A tryptophan sits beside a tyrosine on a helix of the target, a NUDIX hydrolase from the Terrabacteria group, and its broad indole ring is the landmark of the site studied here.

Target sequence: MKRSSGILLWKKENNQYYVLLTHFGGPYWDKLDKGAWSVQKGLVESNEKVLNAAIRESSEETNLILNNKIDYLASKKVSNNKLVIMFESYFDGDIFNFKSNNFTLEWPPKSGSIKEFPEMDKIKWFTLEEALTYINPSQTFFIKRLKEKLSLKDQNN

Starting binder sequence: MSEDELRREIIEAVLAFGREMAERRGDDLSDDDGDDDDPDPAPGSIRFFKRLARSYADTYLAAQ

A model of the two together, with the target as the first chain:
Amino acid sequence: MKRSSGILLWKKENNQYYVLLTHFGGPYWDKLDKGAWSVQKGLVESNEKVLNAAIRESSEETNLILNNKIDYLASKKVSNNKLVIMFESYFDGDIFNFKSNNFTLEWPPKSGSIKEFPEMDKIKWFTLEEALTYINPSQTFFIKRLKEKLSLKDQNN
Amino acid sequence: MSEDELRREIIEAVLAFGREMAERRGDDLSDDDGDDDDPDPAPGSIRFFKRLARSYADTYLAAQ
């Protein structure tokens, strides 16, 4: 079974919860906004612990340094042979040093021209409600689970 | 190479890119296009990339 993992970063400011998302890079995504944002995640490698993969993918896609506790959030079976495992962590550091790895792509297709693009080309804080609109639809489940988890914490305080 | 053959190859290149990006992220670019005839397929879905691929191929071939 293929597994992927990631970390949904969140903060609370002015009585509002925010999540940190990145925008897909490359020419197919550069004119899209709604649905083109994502949590940083990727495949768990052979003999890699799931949490270690989530930390590695977060670092590779954002260049951010995480210093807070990382807790399990939820898992979702996305096909018969694919499982996504999501963690969450509080993060209120600045995002000025955001940097993503590049990929190469023949662009335009069949042109013979090879160009480089960032895997993630923007980073932004969204309120939870904004995130439900802008995140890729395959990942809205995790925003809903974070919203639920945070609402329960508020009720118990 | 015929225009039809080149069109097919461009479409396959765009679909291959969509599948590669989904694979890197552990997403499921499922072949669930039979669920609904949605005129606005969700960005990143297989139907979205199929529509994008056809539009791009038409534009590229018209410019040749």

That tryptophan is the target's W29. The starting design was a 64-residue minibinder, two helices joined by a long acidic loop, which the model could not place reliably on the target. Binding was never measured, and every structure and outcome here is a prediction. Each variant was compared with its parent, the best design up to that point.

## Variant 1: positions 9 and 49

E9->S in the binder's first helix and F49->M in its second left it about as likely to bind, by the model. Neither version settled on the target, so there were no contacts to interpret, and the starting design remained the parent.

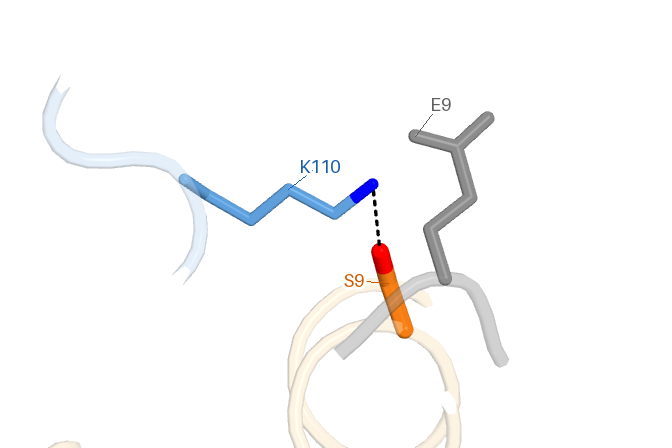
E9->S near target K110, with the old side chain in gray, the new one in orange and the target in blue. Dashes in these pictures mark polar contacts in a single prediction; only those that persist from model to model count as bonds in the text.

## Variant 2: position 48

With F48->W in the second helix, the model judged the binder more likely to bind. It now took a defined position, with W48 resting against target W29 and L32. The larger ring probably covered this hydrophobic patch more fully than phenylalanine could. This variant became the parent.

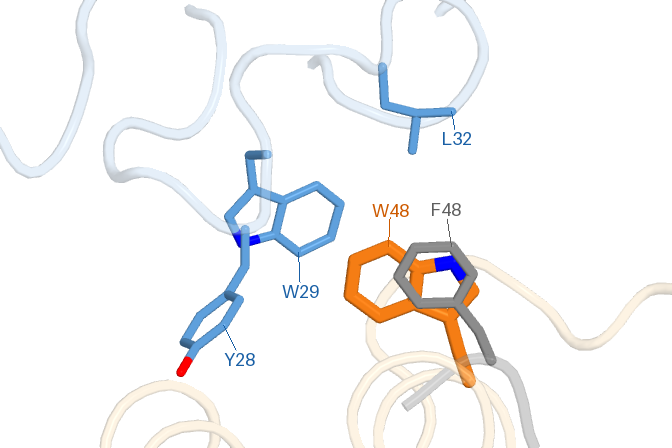
F48->W beside target Y28, W29 and L32.

## Variant 3: positions 17, 25 and 28

F17->L and R25->H in the first helix, with D28->H in the loop, made predicted binding far less likely. In the parent, F17 lay against target Y28, F103 and L105. Binder R25 leaned on target F24 and hydrogen-bonded through its backbone to target K41, while binder D28 hydrogen-bonded to target S79. The variant had no reliable placement. Reduced cover of the target's aromatic rings is a plausible cause, though no single change could be blamed.

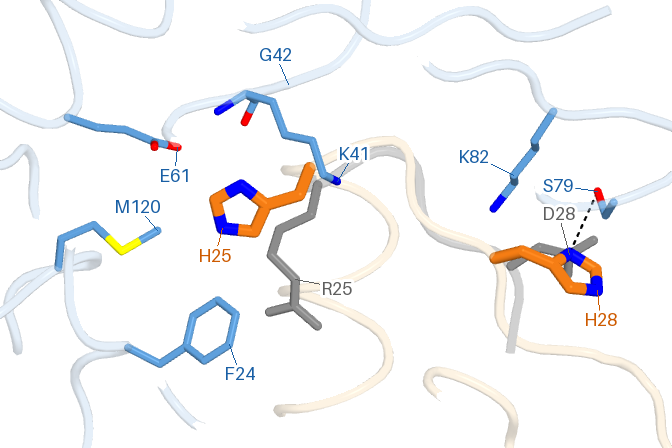
R25->H and D28->H among target F24, K41, G42, E61, S79, K82 and M120.

## Variant 4: position 26

The loop change G26->E made no clear difference to the modelled likelihood of binding. Glycine had only grazed target S4, K41, L43 and K82, whereas glutamate lay against target F24 and N136 and hydrogen-bonded to S138. Binder F17, M21 and R25 gained contact with target W29, but contacts elsewhere with target P109, K82 and S79 were lost. The gains and losses may have cancelled, and the parent was kept.

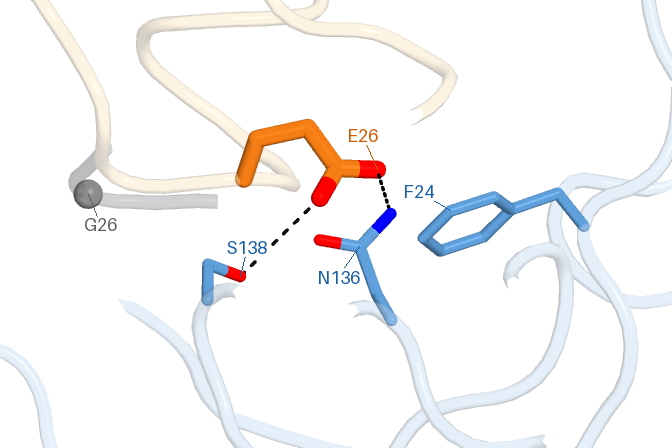
G26->E near target F24, N136 and S138, with the old binder laid onto the new pose.

## Variant 5: positions 25, 27 and 28

Combining R25->Q, D27->W and D28->E gave a binder less likely to bind, by the model. These positions lie where the first helix runs into the loop, and the parent's D27 formed a salt bridge with target K41. Removing that charge while altering both R25 and D28 may explain why the variant found no dependable position.

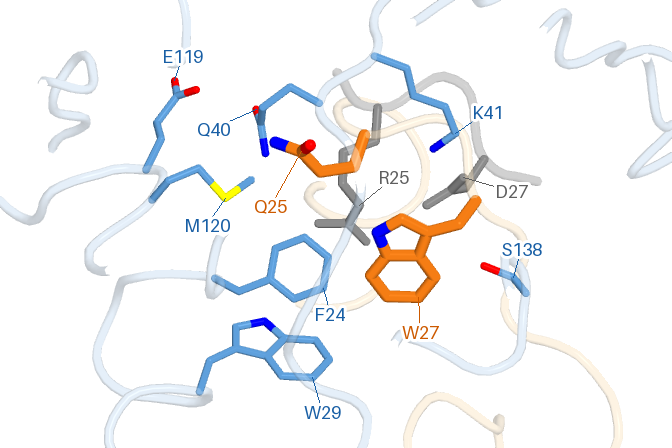
R25->Q and D27->W with target F24, W29, Q40, K41, E119, M120 and S138.

## Variant 6: positions 14, 31 and 43

The model rated a variant carrying V14->M, D31->F and P43->Y less likely to bind. In the parent's first helix, V14 touched target Y28, while D31 in the loop only brushed target S79. Further along the loop, P43 nestled among target W29, L32, G35 and P137, its backbone hydrogen-bonded to N136. Tyrosine may have been too bulky there, but the variant's placement was too uncertain to tell.

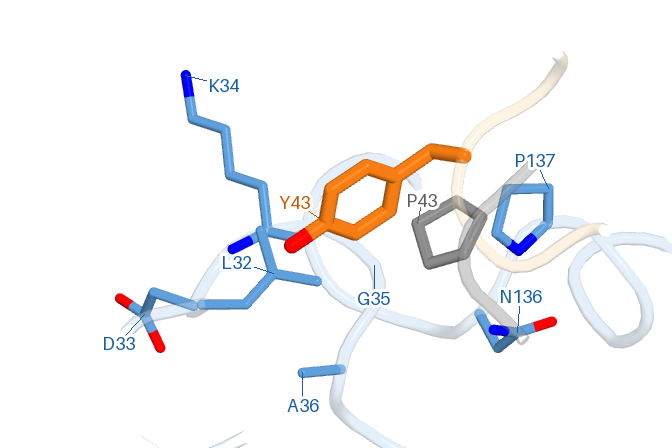
P43->Y, with the variant laid onto the earlier design's pose, beside target L32, D33, K34, G35, A36, N136 and P137.

## Variant 7: positions 17, 25 and 56

After F17->L, R25->K and Y56->H, binding was predicted to be less likely. The parent's Y56, on the second helix, had rested on target W107 and P109. Each change put a smaller side chain where the parent met a target ring, and the variant lost its defined position. Even conservative replacements can give up useful surface, which may have happened here.

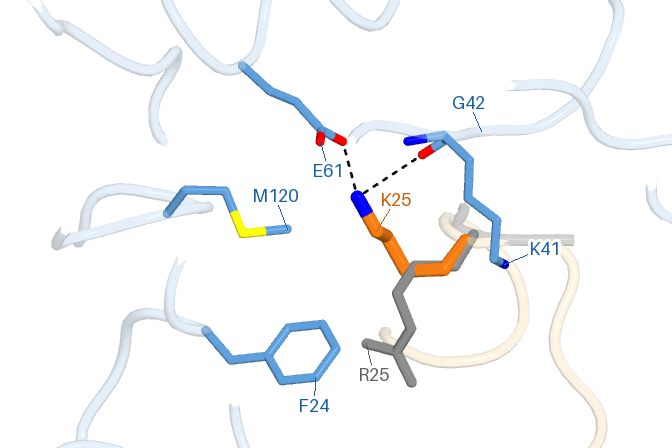
R25->K near target F24, K41, G42, E61 and M120.

## Variant 8: position 59

T59->A left the binder no more or less likely to bind in the model. Neither residue at this second-helix position kept in contact with the target, which fits the neutral result. Binder D28 merely shifted its packing from target S79 to V78, and the change was not kept.

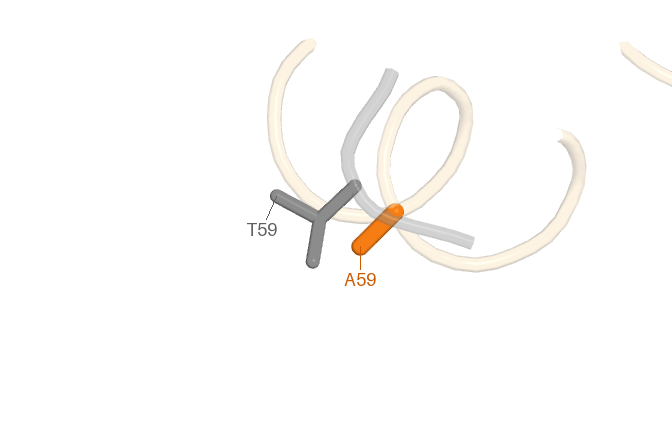
T59->A, with no target residue close enough to draw.

## Variant 9: positions 25 and 56

Pairing R25->A with Y56->W lowered the predicted likelihood of binding. Alanine removed most of the side chain that had covered target F24, and tryptophan added bulk where tyrosine had met target W107 and P109. Either could have unsettled the complex, which the model no longer placed with confidence.

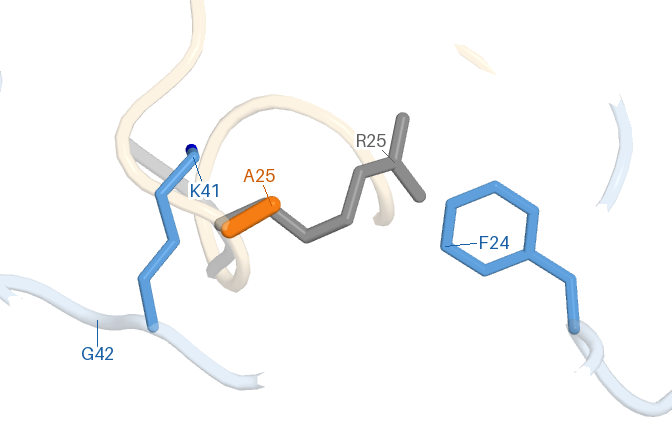
R25->A beside target F24, K41 and G42.

## Variant 10: positions 13 and 26

A13->Q together with G26->E made the binder more likely to bind, by the model. On the first helix, alanine had scarcely reached target P109. Glutamine lay against that proline and hydrogen-bonded to target E106 and the backbone of K110. Binder E26 hydrogen-bonded to target N136 and S138 and, through its backbone, to K82.

Since G26->E alone had been neutral, the gain probably came from the reach and polar amide of Q13, by itself or in concert with E26. Both changes were carried forward.

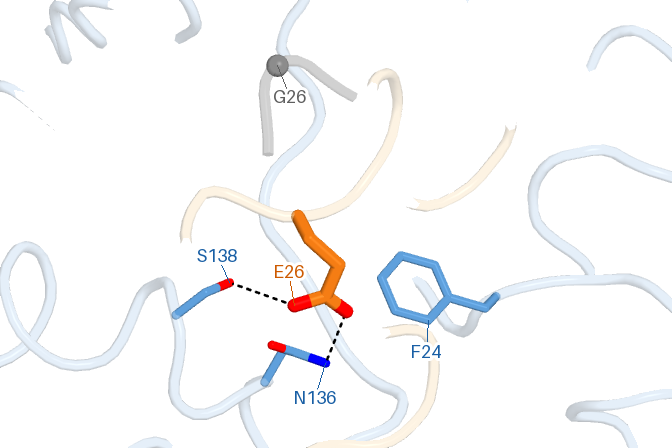
G26->E with target F24, N136 and S138, the old binder overlaid on the new pose.

## Variant 11: positions 21, 25 and 27

M21->Q, R25->F and D27->L raised the modelled likelihood of binding. In the first helix, Q21 replaced methionine's packing against target W29 with a hydrogen bond to it. Binder F25 gave up arginine's salt bridge to target E119 and settled against target F24 and M120. Binder L27 abandoned aspartate's salt bridge to target K41 and met target F24, W29 and N136. Nearby, binder E23 gained a salt bridge to target K82.

The surface around target F24 seemed to suit nonpolar partners, although the changes were not tested separately. All three passed into the new parent.

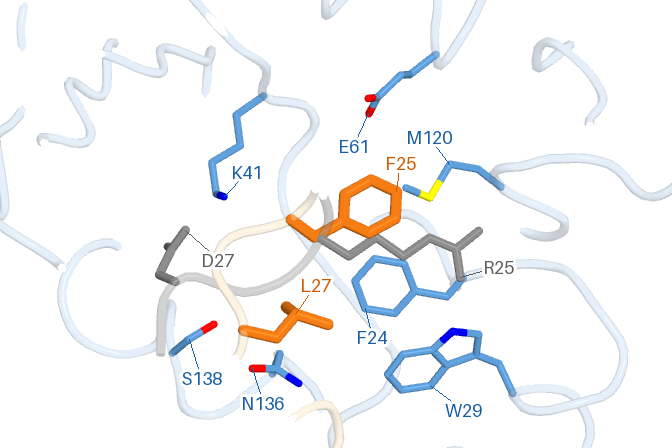
R25->F and D27->L among target F24, W29, K41, E61, M120, N136 and S138.

## Variant 12: positions 26 and 44

With the loop changes E26->G and G44->A, the binder was far less likely to bind, according to the model. In this parent, E26 formed salt bridges with target K41 and K82, hydrogen-bonded to S4 and lay against V78 and V84. Binder G44 only skimmed target W29 and N136. The variant could not be placed reliably. Losing the glutamate may have mattered, but so may the glycine next to binder P43, since glycine allows backbone turns that alanine resists.

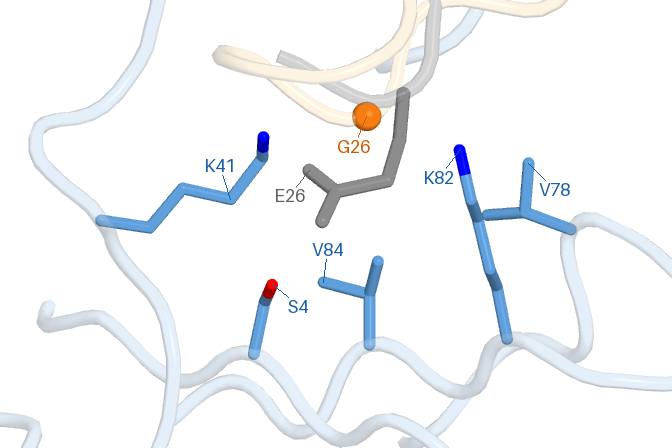
E26->G near target S4, K41, V78, K82 and V84.

## Variant 13: positions 6, 29 and 51

The model found the combination of L6->V, L29->F and R51->K more likely to bind. On the first helix, V6 touched target K110 as leucine had. In the loop, F29 lost leucine's contacts with target V78 and S138, and position 51 on the second helix had no lasting contact either way.

These local contacts do not explain the gain. It may have been indirect, because binder R24 acquired a salt bridge to target E61 and a hydrogen bond to the backbone of target K41. The variant became the parent.

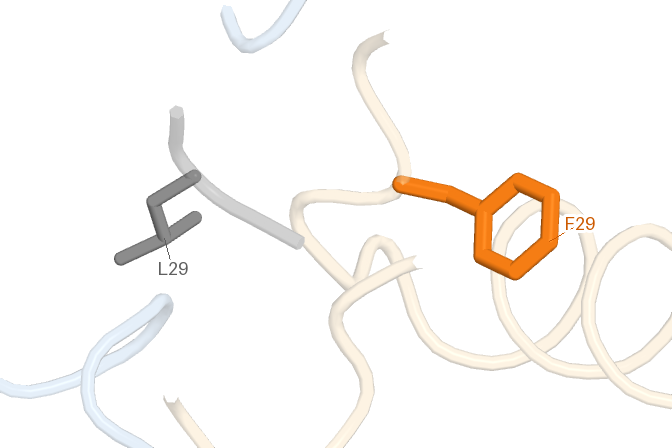
L29->F, with the old binder laid onto the new pose and no target residue near enough to draw.

## Variant 14: positions 20 and 46

Predicted binding was about as likely after E20->R and I46->A as before. Neither position, one on each helix, engaged the target steadily in either design. That is probably why a charge reversal and a shortened side chain were tolerated. The parent stayed.

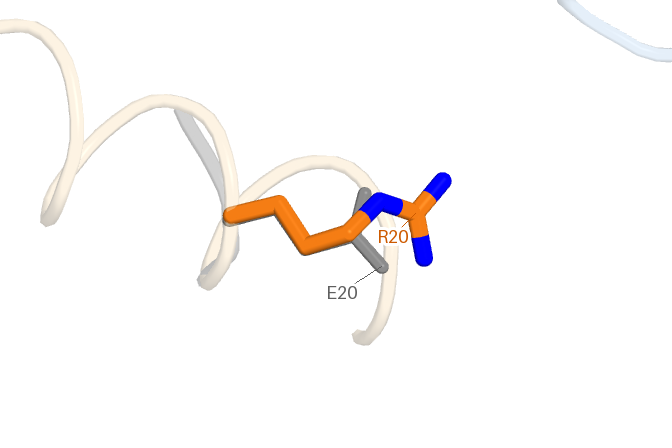
E20->R, with no target residue within drawing distance.

## Variant 15: position 26

E26->Q on its own made the binder less likely to bind, by the model. Glutamine kept the hydrogen bond to target S4 but lost the salt bridges to target K41 and K82, and binder R24 let go of target E61 and the K41 backbone. Because the two side chains are nearly the same size, the result suggests that a residue of this length does better between the lysines when negatively charged.

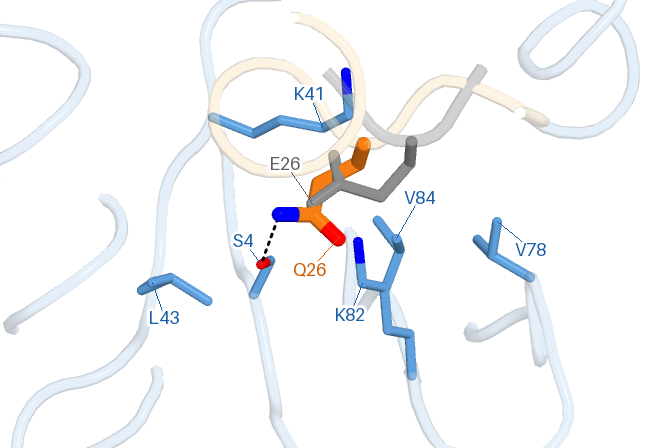
E26->Q among target S4, K41, L43, V78, K82 and V84.

## Variant 16: positions 13 and 21

A binder with Q13->A and Q21->Y came out far less likely to bind in the prediction. Alanine lost the hold on target E106, P109 and K110. Tyrosine lay against target F24 and W29 but lacked glutamine's hydrogen bond to W29. The result agrees with the role inferred for binder Q13 in variant 10, though the tyrosine may share the blame.

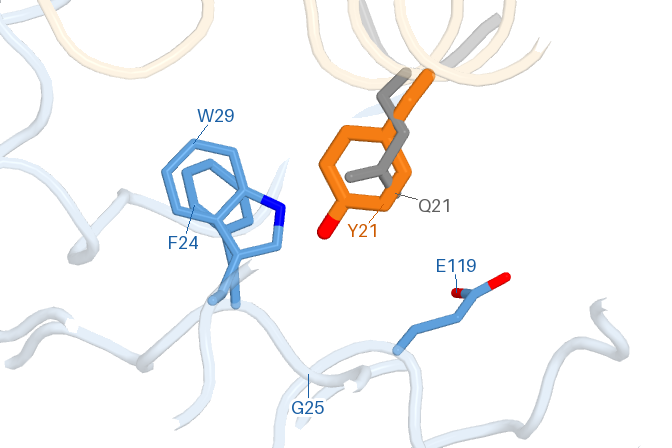
Q21->Y beside target F24, G25, W29 and E119.

## Variant 17: positions 23 and 31

E23->D and D31->E left the modelled likelihood of binding essentially unchanged. On the first helix, the shorter D23 kept the salt bridge to target K82 but lost the one to K2, which therefore seemed dispensable. Loop position 31 had no stable contact in either form. Neither change was adopted.

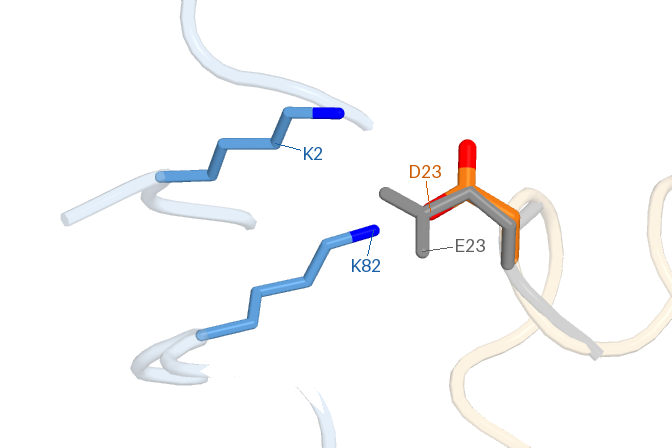
E23->D with target K2 and K82.

## Variant 18: positions 23 and 26

With E23->D and E26->G, the model considered the binder about as likely to bind as its parent, which was retained. Glycine lost the salt bridges to target K41 and K82. However, binder D23 paired with target K2 and K82, and the backbones of binder D23 and R24 hydrogen-bonded to target S4, perhaps in compensation.

E26 was thus not essential in this setting. That casts some suspicion on G44->A in variant 12, although the parents differed.

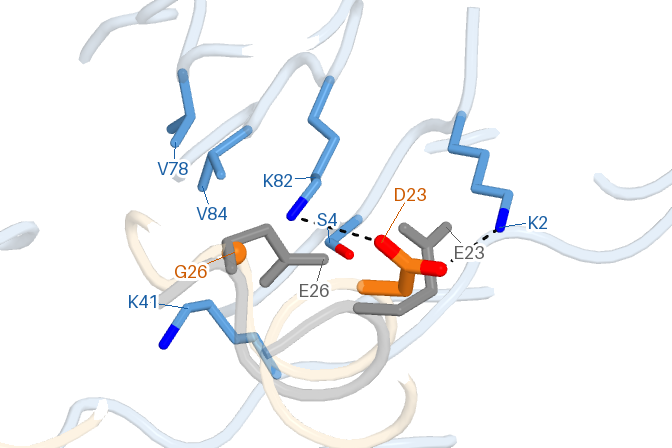
E26->G and E23->D near target K2, S4, K41, V78, K82 and V84.

## Variant 19: positions 25 and 48

F25->R and W48->F, both returns to starting residues, made binding less likely by the model. Binder R25 still touched target F24 and formed a salt bridge to E119, but lacked phenylalanine's contact with M120. Binder R24 lost its links to target K41 and E61. Binder F48 still met target W29 and L32, though with a smaller ring. Variant 2 suggests that the smaller ring contributed, but the two effects were not separated.

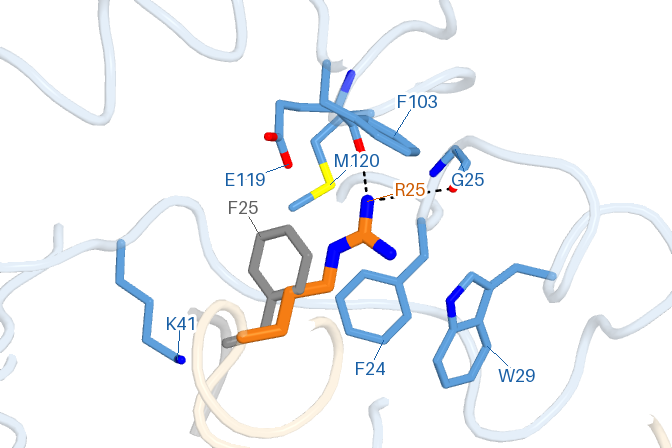
F25->R among target F24, G25, W29, K41, F103, E119 and M120.

## What the target wants from a binder

The best design was variant 13, which the model rated far more likely to bind than the start. It carried L6->V, A13->Q, M21->Q, R25->F, G26->E, D27->L, L29->F, F48->W and R51->K.

Final binder sequence: MSEDEVRREIIEQVLAFGREQAERFELDFSDDDGDDDDPDPAPGSIRWFKKLARSYADTYLAAQ

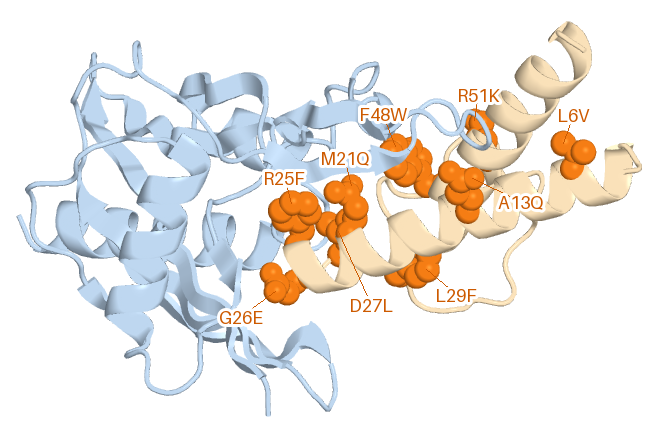
The final complex, with the target in pale blue, the binder in pale orange and side chains that differ from the start as orange spheres.

The predictions favored generous cover of the target's hydrophobic surface. The clearest case was tryptophan at binder position 48, against target W29 and L32. Binder F25 and L27 around target F24, binder F17 against target Y28, F103 and L105, and binder Y56 against target Y28 and W107 fitted the same pattern, though they were tested only in combinations.

Around that surface, the model favored polar side chains long enough to reach a partner: glutamine at 13 for target E106 and the K110 backbone, and glutamine at 21 for target W29. Acids at 23 and 26 suited target K2, K41 and K82. Either acid served at 23, while at 26 glutamate beat glutamine and glycine was tolerated alongside D23. Binder R24, never itself varied, paired with target E57, E61 and E119.

The predictions argued against a smaller ring at 48 and, less certainly, against shrinking 13, 17 or 25, replacing Y56, or disturbing the loop at P43 and G44. Changes at binder positions 20, 46 and 59, which made no steady contact with the target, brought no predicted benefit.